Mutating a nanobody against enoyl-CoA hydratase

The target is enoyl-CoA hydratase from Bacteroidota: MLFNRIAQARKPYIAAINGFALGGGLELAMACHVRLASSSARMGLPEASLGVIPGYGGTQRLVQLVGKGRALEMMFSASMIDAAKAEAWGLVNAVHEPDQLLEAAEAMARQFIKASGDAQAAIIRTVNAATEGGSGFATEIEEFGTRFATAEFTEGTTAFLEKRKPSF

The starting nanobody, numbered sequentially rather than by an antibody scheme: QVQLQESGGGLVQAGGSLRLSCAASGSSLSSYDAGWYRQAPGKEREFVAAILRFGNTQYADSVKGRFTISRDNAKNTVYLQMNSLKPEDTAVYYCAVWNSFGEFKVYWGQGTQVTVSS

Co-folded model of the target and the binder:
Amino acid sequence: MLFNRIAQARKPYIAAINGFALGGGLELAMACHVRLASSSARMGLPEASLGVIPGYGGTQRLVQLVGKGRALEMMFSASMIDAAKAEAWGLVNAVHEPDQLLEAAEAMARQFIKASGDAQAAIIRTVNAATEGGSGFATEIEEFGTRFATAEFTEGTTAFLEKRKPSF
Amino acid sequence: QVQLQESGGGLVQAGGSLRLSCAASGSSLSSYDAGWYRQAPGKEREFVAAILRFGNTQYADSVKGRFTISRDNAKNTVYLQMNSLKPEDTAVYYCAVWNSFGEFKVYWGQGTQVTVSS
């Protein structure tokens, strides 16, 4: 429930992983839209060591982020990967030193808020549809068409033609 | 640190029912996922059922439809309702809890004997 609310949020969520993200902790981070990690971070889904499977979406989201083979390796072995491997495999967007991680996340968030909030909400809905059962292109066409009628689209295109900054 | 004590085991005839309880002390169970495991003589400990802190459940195939795991966080207790018991269910039953939102550590109870006679 909470994890789906994060994934379906109207605003971007950035996870800053500064230590262990194991089991439900990693599943929470994967429900966020973007992940940054400290160089000291360790990540894994160790539930199989207890005879259970990841219960908060990990079997689905990890595959989407790192591919089937790497996801199965992590889940079958119940082992951790370090920050460098997580970045190389696409699990996290970037790695930073521990004392710089929060500043990097805040800087990224500031870049995100410069764009149209309604467009970001539509992007989130469209991207999620790509992973939720075959309707992604239809959703993209619908969301794109809806943007033509918005005040934000009108202001963005008008400002461009007038060679000025938009005011959203 | 959490400590666990199982109770409710005993002798029961095949087809009967038992309810196991796992009382926790030292920490609130609301922060943990929980499970039941069992070990028959001469066999390895095996998974029986799990209930995650947000309520999702998982069951071993051998107990699906017969056993129900539940939790009562106000009483700091996890339960296993065992119906339609079979001689094959005879084992020492162990409660376990783990925190999957941090370091992954598992805490075990002492076990309670369940014996199902034919």

All structures, and all gains or losses in binding, are computed rather than measured.

1. The first mutant changes the binder's L to G at position 52, Q to M at 58, N to R at 99 and G to E at 102. Set against the starting design, it is a far weaker predicted binder. Originally, L52 lies against target G55 and Y56, and Q58 hydrogen-bonds to the backbone of target I53. Methionine lacks glutamine's amide, but the mutant cannot be placed reliably, so the cause is uncertain. The starting design remains the incumbent.

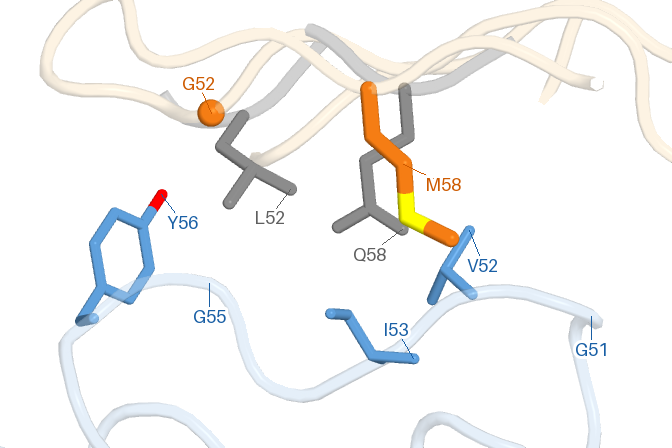
Q to M at 58 and L to G at 52, with old side chains gray, new ones orange and target residues, including V52, I53 and Y56, blue. Only one of the repeated predictions is pictured each time, with dashes for its possible hydrogen bonds; the text goes by what most predictions agree on, which may be fewer bonds.

2. The sequence containing L to M at position 52, F to I at 54, S to Q at 100 and F to M at 104 is predicted to bind far more loosely. In the incumbent's CDR3 loop, S100 makes backbone hydrogen bonds with target G24 and G25. Glutamine may be too long for so close an approach, although no dependable structure confirms this.

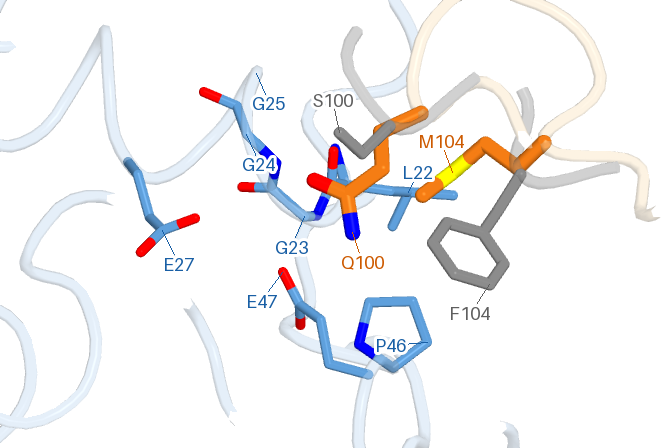
S to Q at 100 and F to M at 104, overlaid on the incumbent's pose near target G24, G25 and P46.

3. Next come F to Y at position 54, S to T at 100, F to Y at 101 and G to I at 102, giving a far looser predicted binder than the incumbent. Binder F101 normally nestles against target F3, G24, G25 and L28. A tyrosine hydroxyl could be costly in this nonpolar patch, but the new contacts are unresolved.

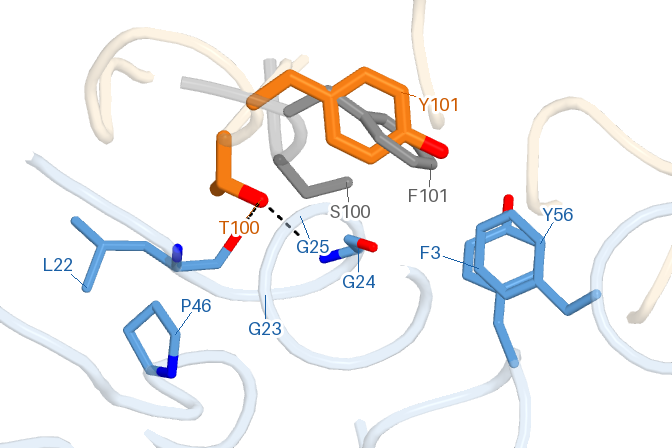
F to Y at 101 and S to T at 100, beside target F3, G24 and G25.

4. The binder receives S to T at position 100, F to L at 101, G to V at 102 and E to D at 103. The computed outcome is a decline. Leucine removes the aromatic ring at 101, and aspartate shortens the side chain that reaches target F20. Either could loosen the packing, though the mutant's placement is too doubtful to tell.

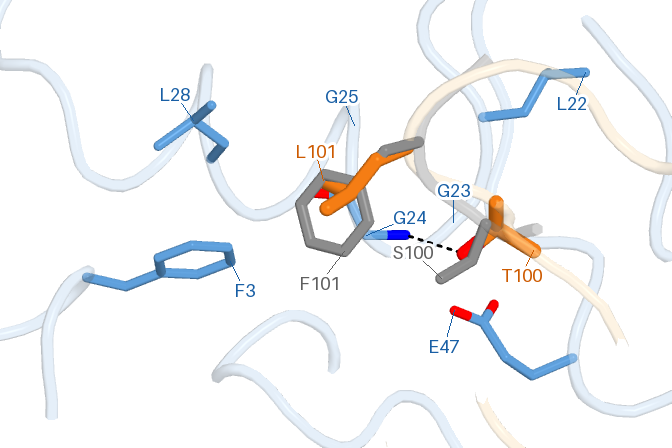
S to T at 100 and F to L at 101, near target F3, G24 and L28.

5. The mutant with L to A at position 52, W to F at 98 and F to L at 101 is predicted to be a far weaker binder than the incumbent. Each mutation shrinks a hydrophobic side chain that touches the target, including W98, which rests on target L50. Lost nonpolar contact is a plausible cause, but no trustworthy complex emerges.

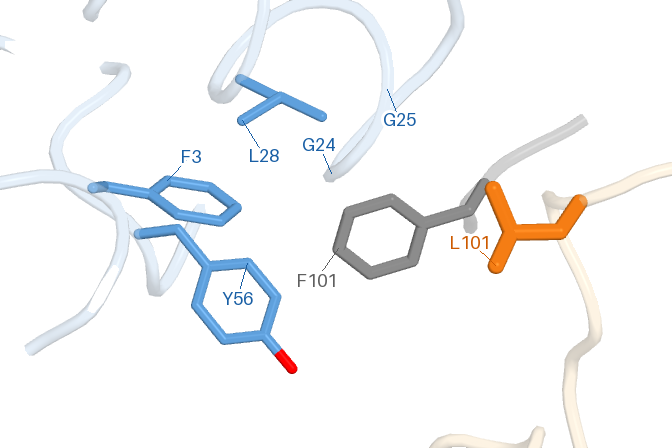
F to L at 101, overlaid on the incumbent's pose beside target F3, G25 and L28.

6. The sequence containing R to Y at position 53, S to F at 100 and F to Y at 101 is expected to bind far more loosely. Binder R53 bonds to target Y56 through its backbone, which tyrosine could also do. With the new geometry unknown, likelier suspects are the bulky ring at 100, beside the target's glycines, and the added hydroxyl at 101.

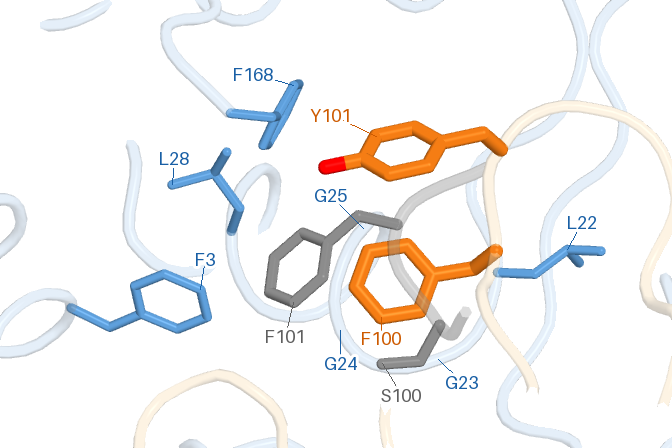
S to F at 100 and F to Y at 101, near target F3, G23, G24 and G25.

7. Under evaluation are D to L at position 33, G to P at 102 and F to R at 104, and the result is a far looser predicted binder. Leucine cannot reproduce the side-chain hydrogen bond from D33 to target Y56. Arginine brings a charge to where F104 meets target L22, P46 and L50, and proline restricts the loop. Without a credible bound structure, all three remain possible causes.

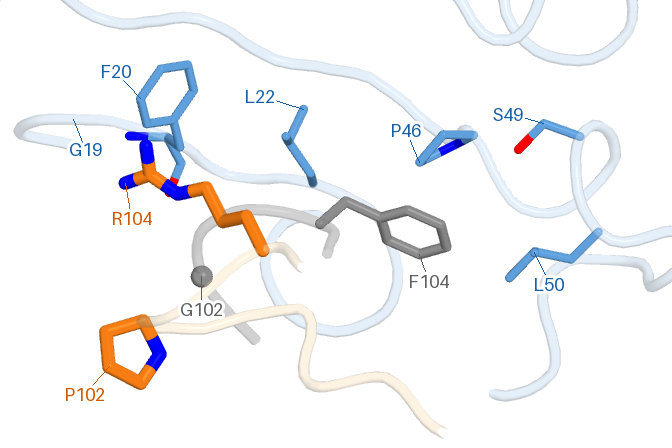
F to R at 104 and G to P at 102, overlaid on the incumbent's pose near target L22, P46 and L50.

8. The binder receives S to L at position 31, R to I at 53, F to I at 54 and S to T at 100. The predicted outcome is an improvement, and this mutant becomes the incumbent. T100 keeps serine's backbone bonds to target G24 and G25, adds a hydrogen bond to the G24 backbone, and lies against target G24 and Y56 instead of G23. Threonine offers a hydroxyl with little extra bulk, which may suit this tight spot. It also appears in mutants 3 and 4, however, so it cannot guarantee a gain, and its effect is not isolated here. Binder I53 and I54 preserve the earlier contacts with target Y56, while L31, like serine, has no lasting contact. Elsewhere, binder N56 loses its bond to target G55, F101 its contact with target G25, and E103 its contact with target F20.

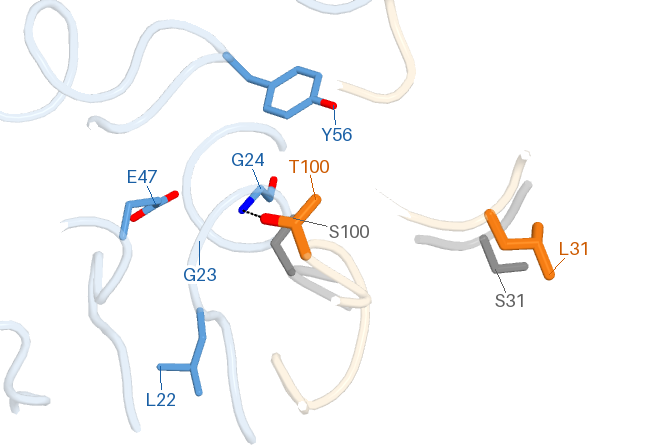
S to T at 100 and S to L at 31, with target G23, G24 and Y56.

9. The mutant with L to I at position 52, W to D at 98 and T to L at 100, set against the new incumbent, is a far weaker predicted binder. Aspartate is a poor chemical substitute for the tryptophan covering target L50, and leucine lacks threonine's hydroxyl beside target G24. These are inferences from the old contacts, since the new ones are uncertain.

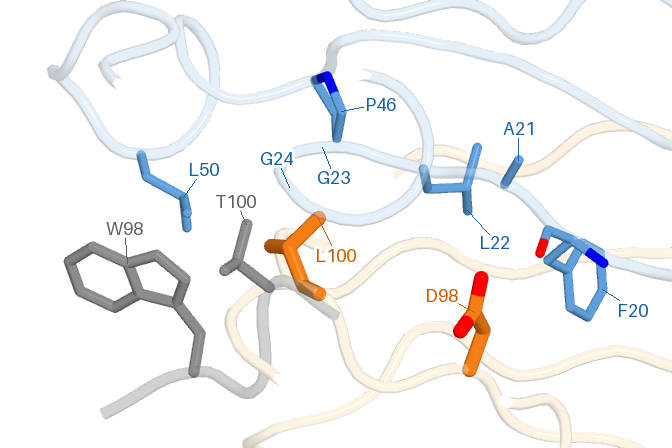
T to L at 100 and W to D at 98, near target L22, G24 and L50.

10. The sequence containing L to R at position 52, T to I at 100 and F to N at 104 is modelled as binding far more loosely, with no clear placement. The incumbent's F104 spans target L22, G23, P46, E47 and L50, a surface that small, polar asparagine probably cannot cover. Isoleucine keeps threonine's branching but gives up its hydroxyl.

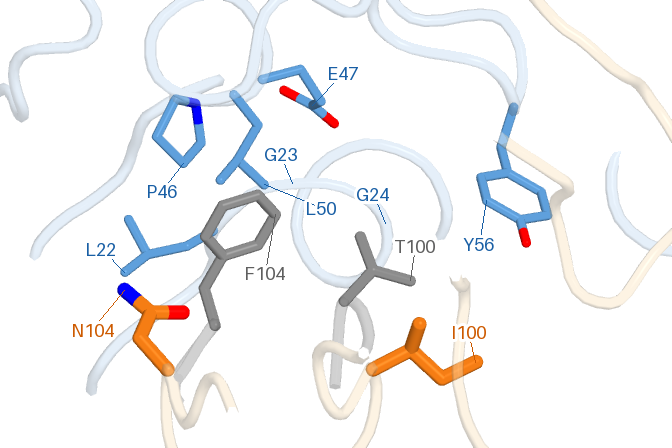
T to I at 100 and F to N at 104, overlaid on the incumbent's pose near target G24, P46 and L50.

11. Now come A to G at position 50, F to L at 101, F to S at 104 and V to L at 106, yielding a far looser predicted binder. Both CDR3 phenylalanines disappear, including the ring at 101 that touches target F3, G24 and Y56. That probably matters more than losing A50, which only grazes target V52, but the modelled complex is too unreliable to confirm it.

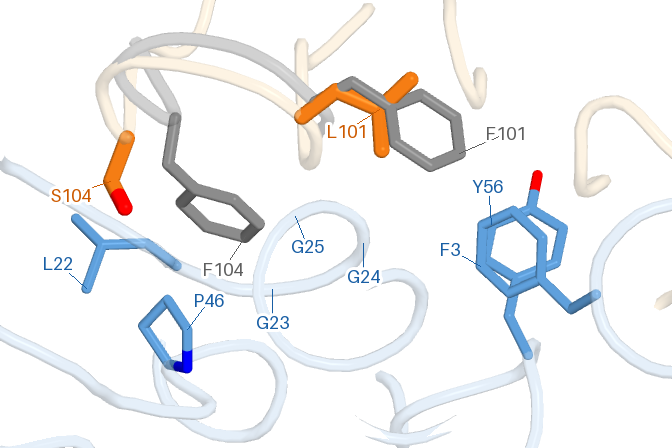
F to L at 101 and F to S at 104, near target F3, L22 and P46.

12. The binder receives L to G at position 52, I to F at 54 and N to D at 99. Predicted binding improves, and all three mutations pass into the incumbent. Whereas I54 touches only target Y56, F54 also reaches target L2 and F3. G52 gives up leucine's packing and merely brushes target Y56, and position 99 still has no stable contact. Binder D33 now rests against target Y56, N56 regains its bond to target G55, and F101 trades target Y56 for G25. The starting design also has F54, without this reach, so removing leucine may let the ring settle differently. Yet G52 also occurs in mutant 1, and any benefit may depend on the accompanying mutations.

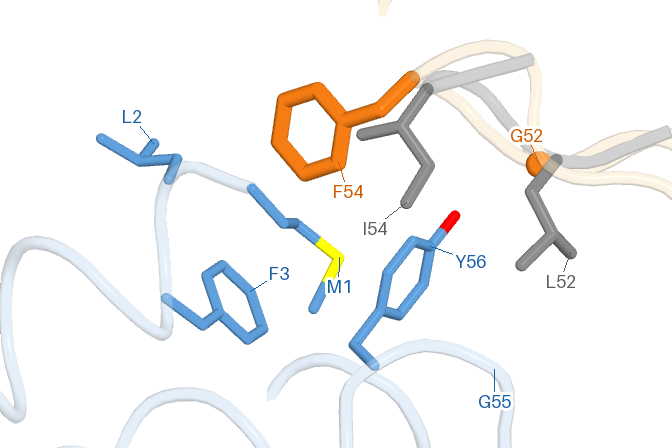
I to F at 54 and L to G at 52, beside target L2, F3 and Y56.

13. The mutant with D to G at position 33, N to Q at 56, G to N at 102 and F to I at 104 is computed to be a far weaker binder than this incumbent. Glycine removes the side chain that bonds to target Y56, and isoleucine, though hydrophobic, lacks the broad face of F104. Both losses could matter, but how the mutant sits is unclear.

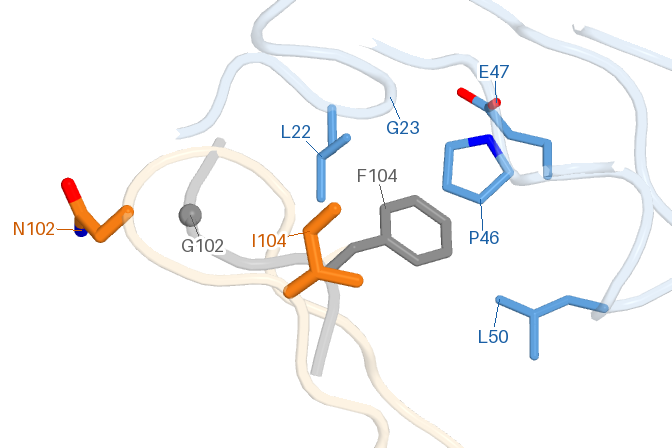
F to I at 104 and G to N at 102, overlaid on the incumbent's pose near target L22, P46 and L50.

14. The sequence containing I to L at position 53, T to D at 100, F to T at 101 and E to N at 103 is predicted to bind far more loosely. T101 holds none of phenylalanine's contacts with target F3, G24, G25 and L28. N103 only skims target F20 and L22, and N56 loses its bond to target G55. D100 retains bonds to target G24 and G25, though not the backbone-to-backbone one with G24. New packing of L53 on target Y56 and a backbone bond from G102 to target L22 do not compensate. The missing ring at 101 seems the likeliest main cause.

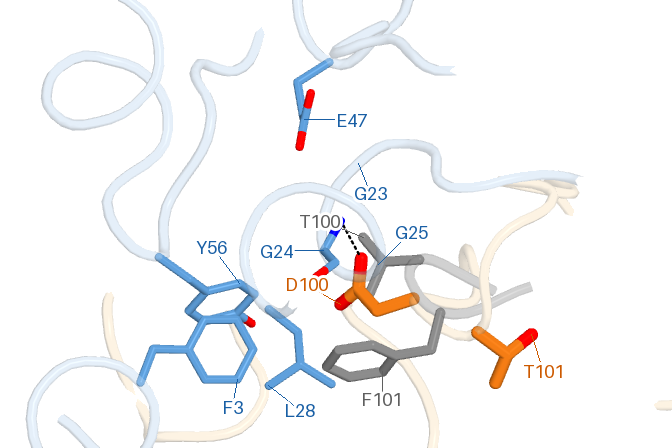
T to D at 100 and F to T at 101, near target F3, G24, G25 and L28.

15. Under evaluation are T to I at position 100, G to S at 102, F to I at 104 and V to T at 106, and the modelled binder is far looser than the incumbent. The hydroxyl at 100 and the ring at 104 both go, while threonine adds polarity where V106 meets target L50. No convincing structure shows which matters most.

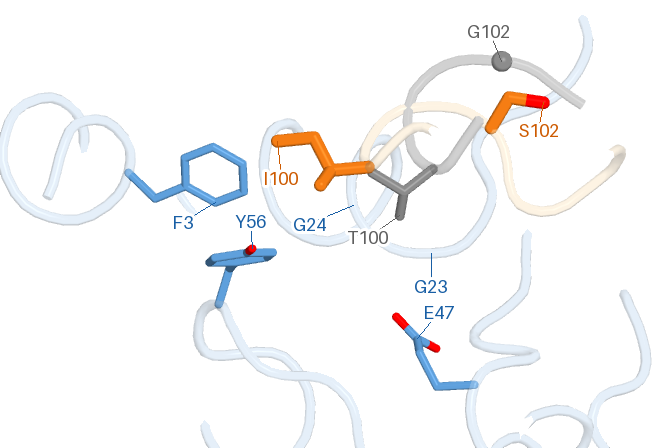
T to I at 100 and G to S at 102, near target G23, G24 and Y56.

16. The binder receives I to F at position 53, N to K at 56 and E to F at 103. The expected outcome for binding is a decline. F53 keeps the backbone bond to target Y56 and adds packing there, K56 still bonds to target G55, and F103 still touches target F20. Binder D33 stops packing against target Y56, but the contacts otherwise do little to explain the result.

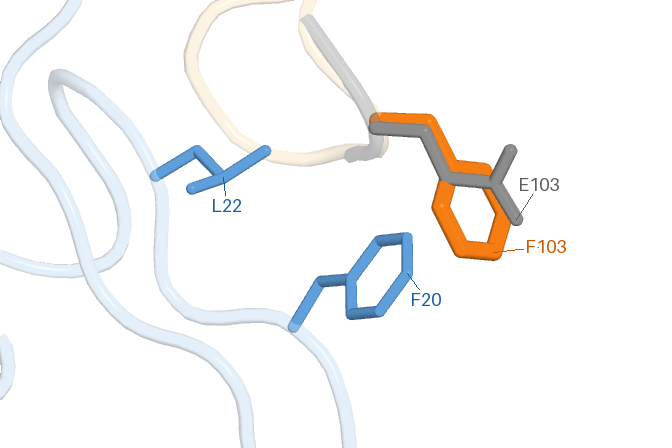
E to F at 103, beside target F20 and L22.

17. The mutant with Q to K at position 58, T to Q at 100 and F to I at 101, set against the incumbent, is a far weaker predicted binder. Q58 lies along target V52 and I53 and bonds to the latter's backbone, a fit that charged lysine may not reproduce. Extra length at 100 and the lost ring at 101 are also suspects, with the bound arrangement undetermined.

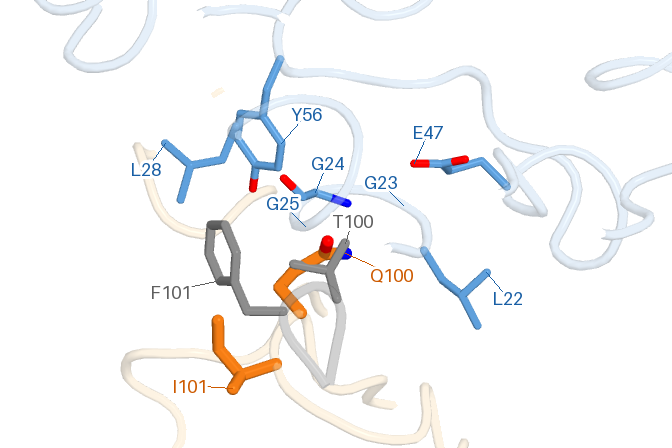
T to Q at 100 and F to I at 101, overlaid on the incumbent's pose near target G24, G25 and L28.

18. The sequence containing N to S at position 56, Q to M at 58, F to G at 101 and G to E at 102 is predicted to bind far more loosely. It removes the amides at positions that bond to the backbone of target G55 and I53, along with the entire side chain at 101. This may weaken separate parts of the interface at once, although its own contacts cannot be established.

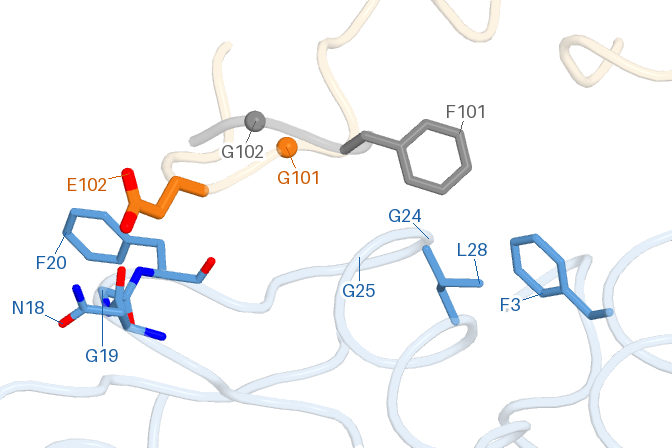
F to G at 101 and G to E at 102, overlaid on the incumbent's pose near target F3, F20 and L28.

The best design overall is mutant 12, predicted to bind far better than the start, with moderate confidence in its interface. It carries S to L at position 31, L to G at 52, R to I at 53, N to D at 99 and S to T at 100, while position 54 is back to phenylalanine.

Its sequence is: QVQLQESGGGLVQAGGSLRLSCAASGSSLSLYDAGWYRQAPGKEREFVAAIGIFGNTQYADSVKGRFTISRDNAKNTVYLQMNSLKPEDTAVYYCAVWDTFGEFKVYWGQGTQVTVSS

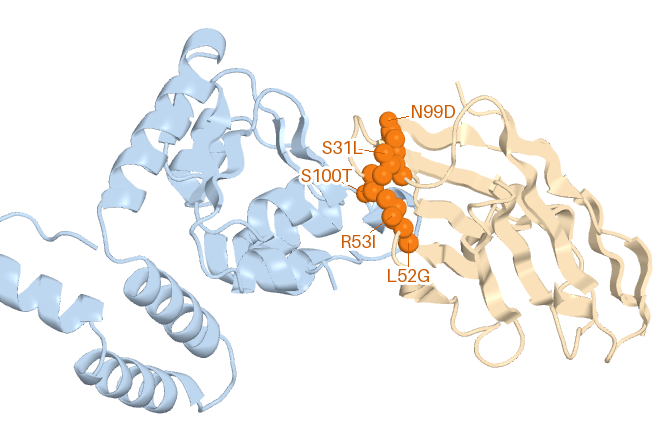
The whole final complex, with the target pale blue, the binder pale orange and side chains that differ from the start as orange spheres.

The predictions favor a CDR3 that bonds to the backbone of target G24 and G25 through a small, hydroxyl-bearing residue at 100, threonine in the best design. They favor phenylalanine at 101, against target F3 and L28, and at 104, against target L22, P46 and L50. Binder Y37, W98 and V106 add hydrophobic cover around target L50, and binder F47 covers target G51 and V52.

Around target Y56, the favored combination is a hydrogen-bonding D33, a backbone bond from position 53, and aromatic F54 with glycine at 52. Binder N56 and Q58 supply polar partners for the neighboring target backbone.

The predictions argue against long or bulky side chains at 100, replacing either CDR3 phenylalanine, shrinking W98 or giving G102 a side chain. Because every mutant combines several mutations, these preferences are inferred from recurring patterns.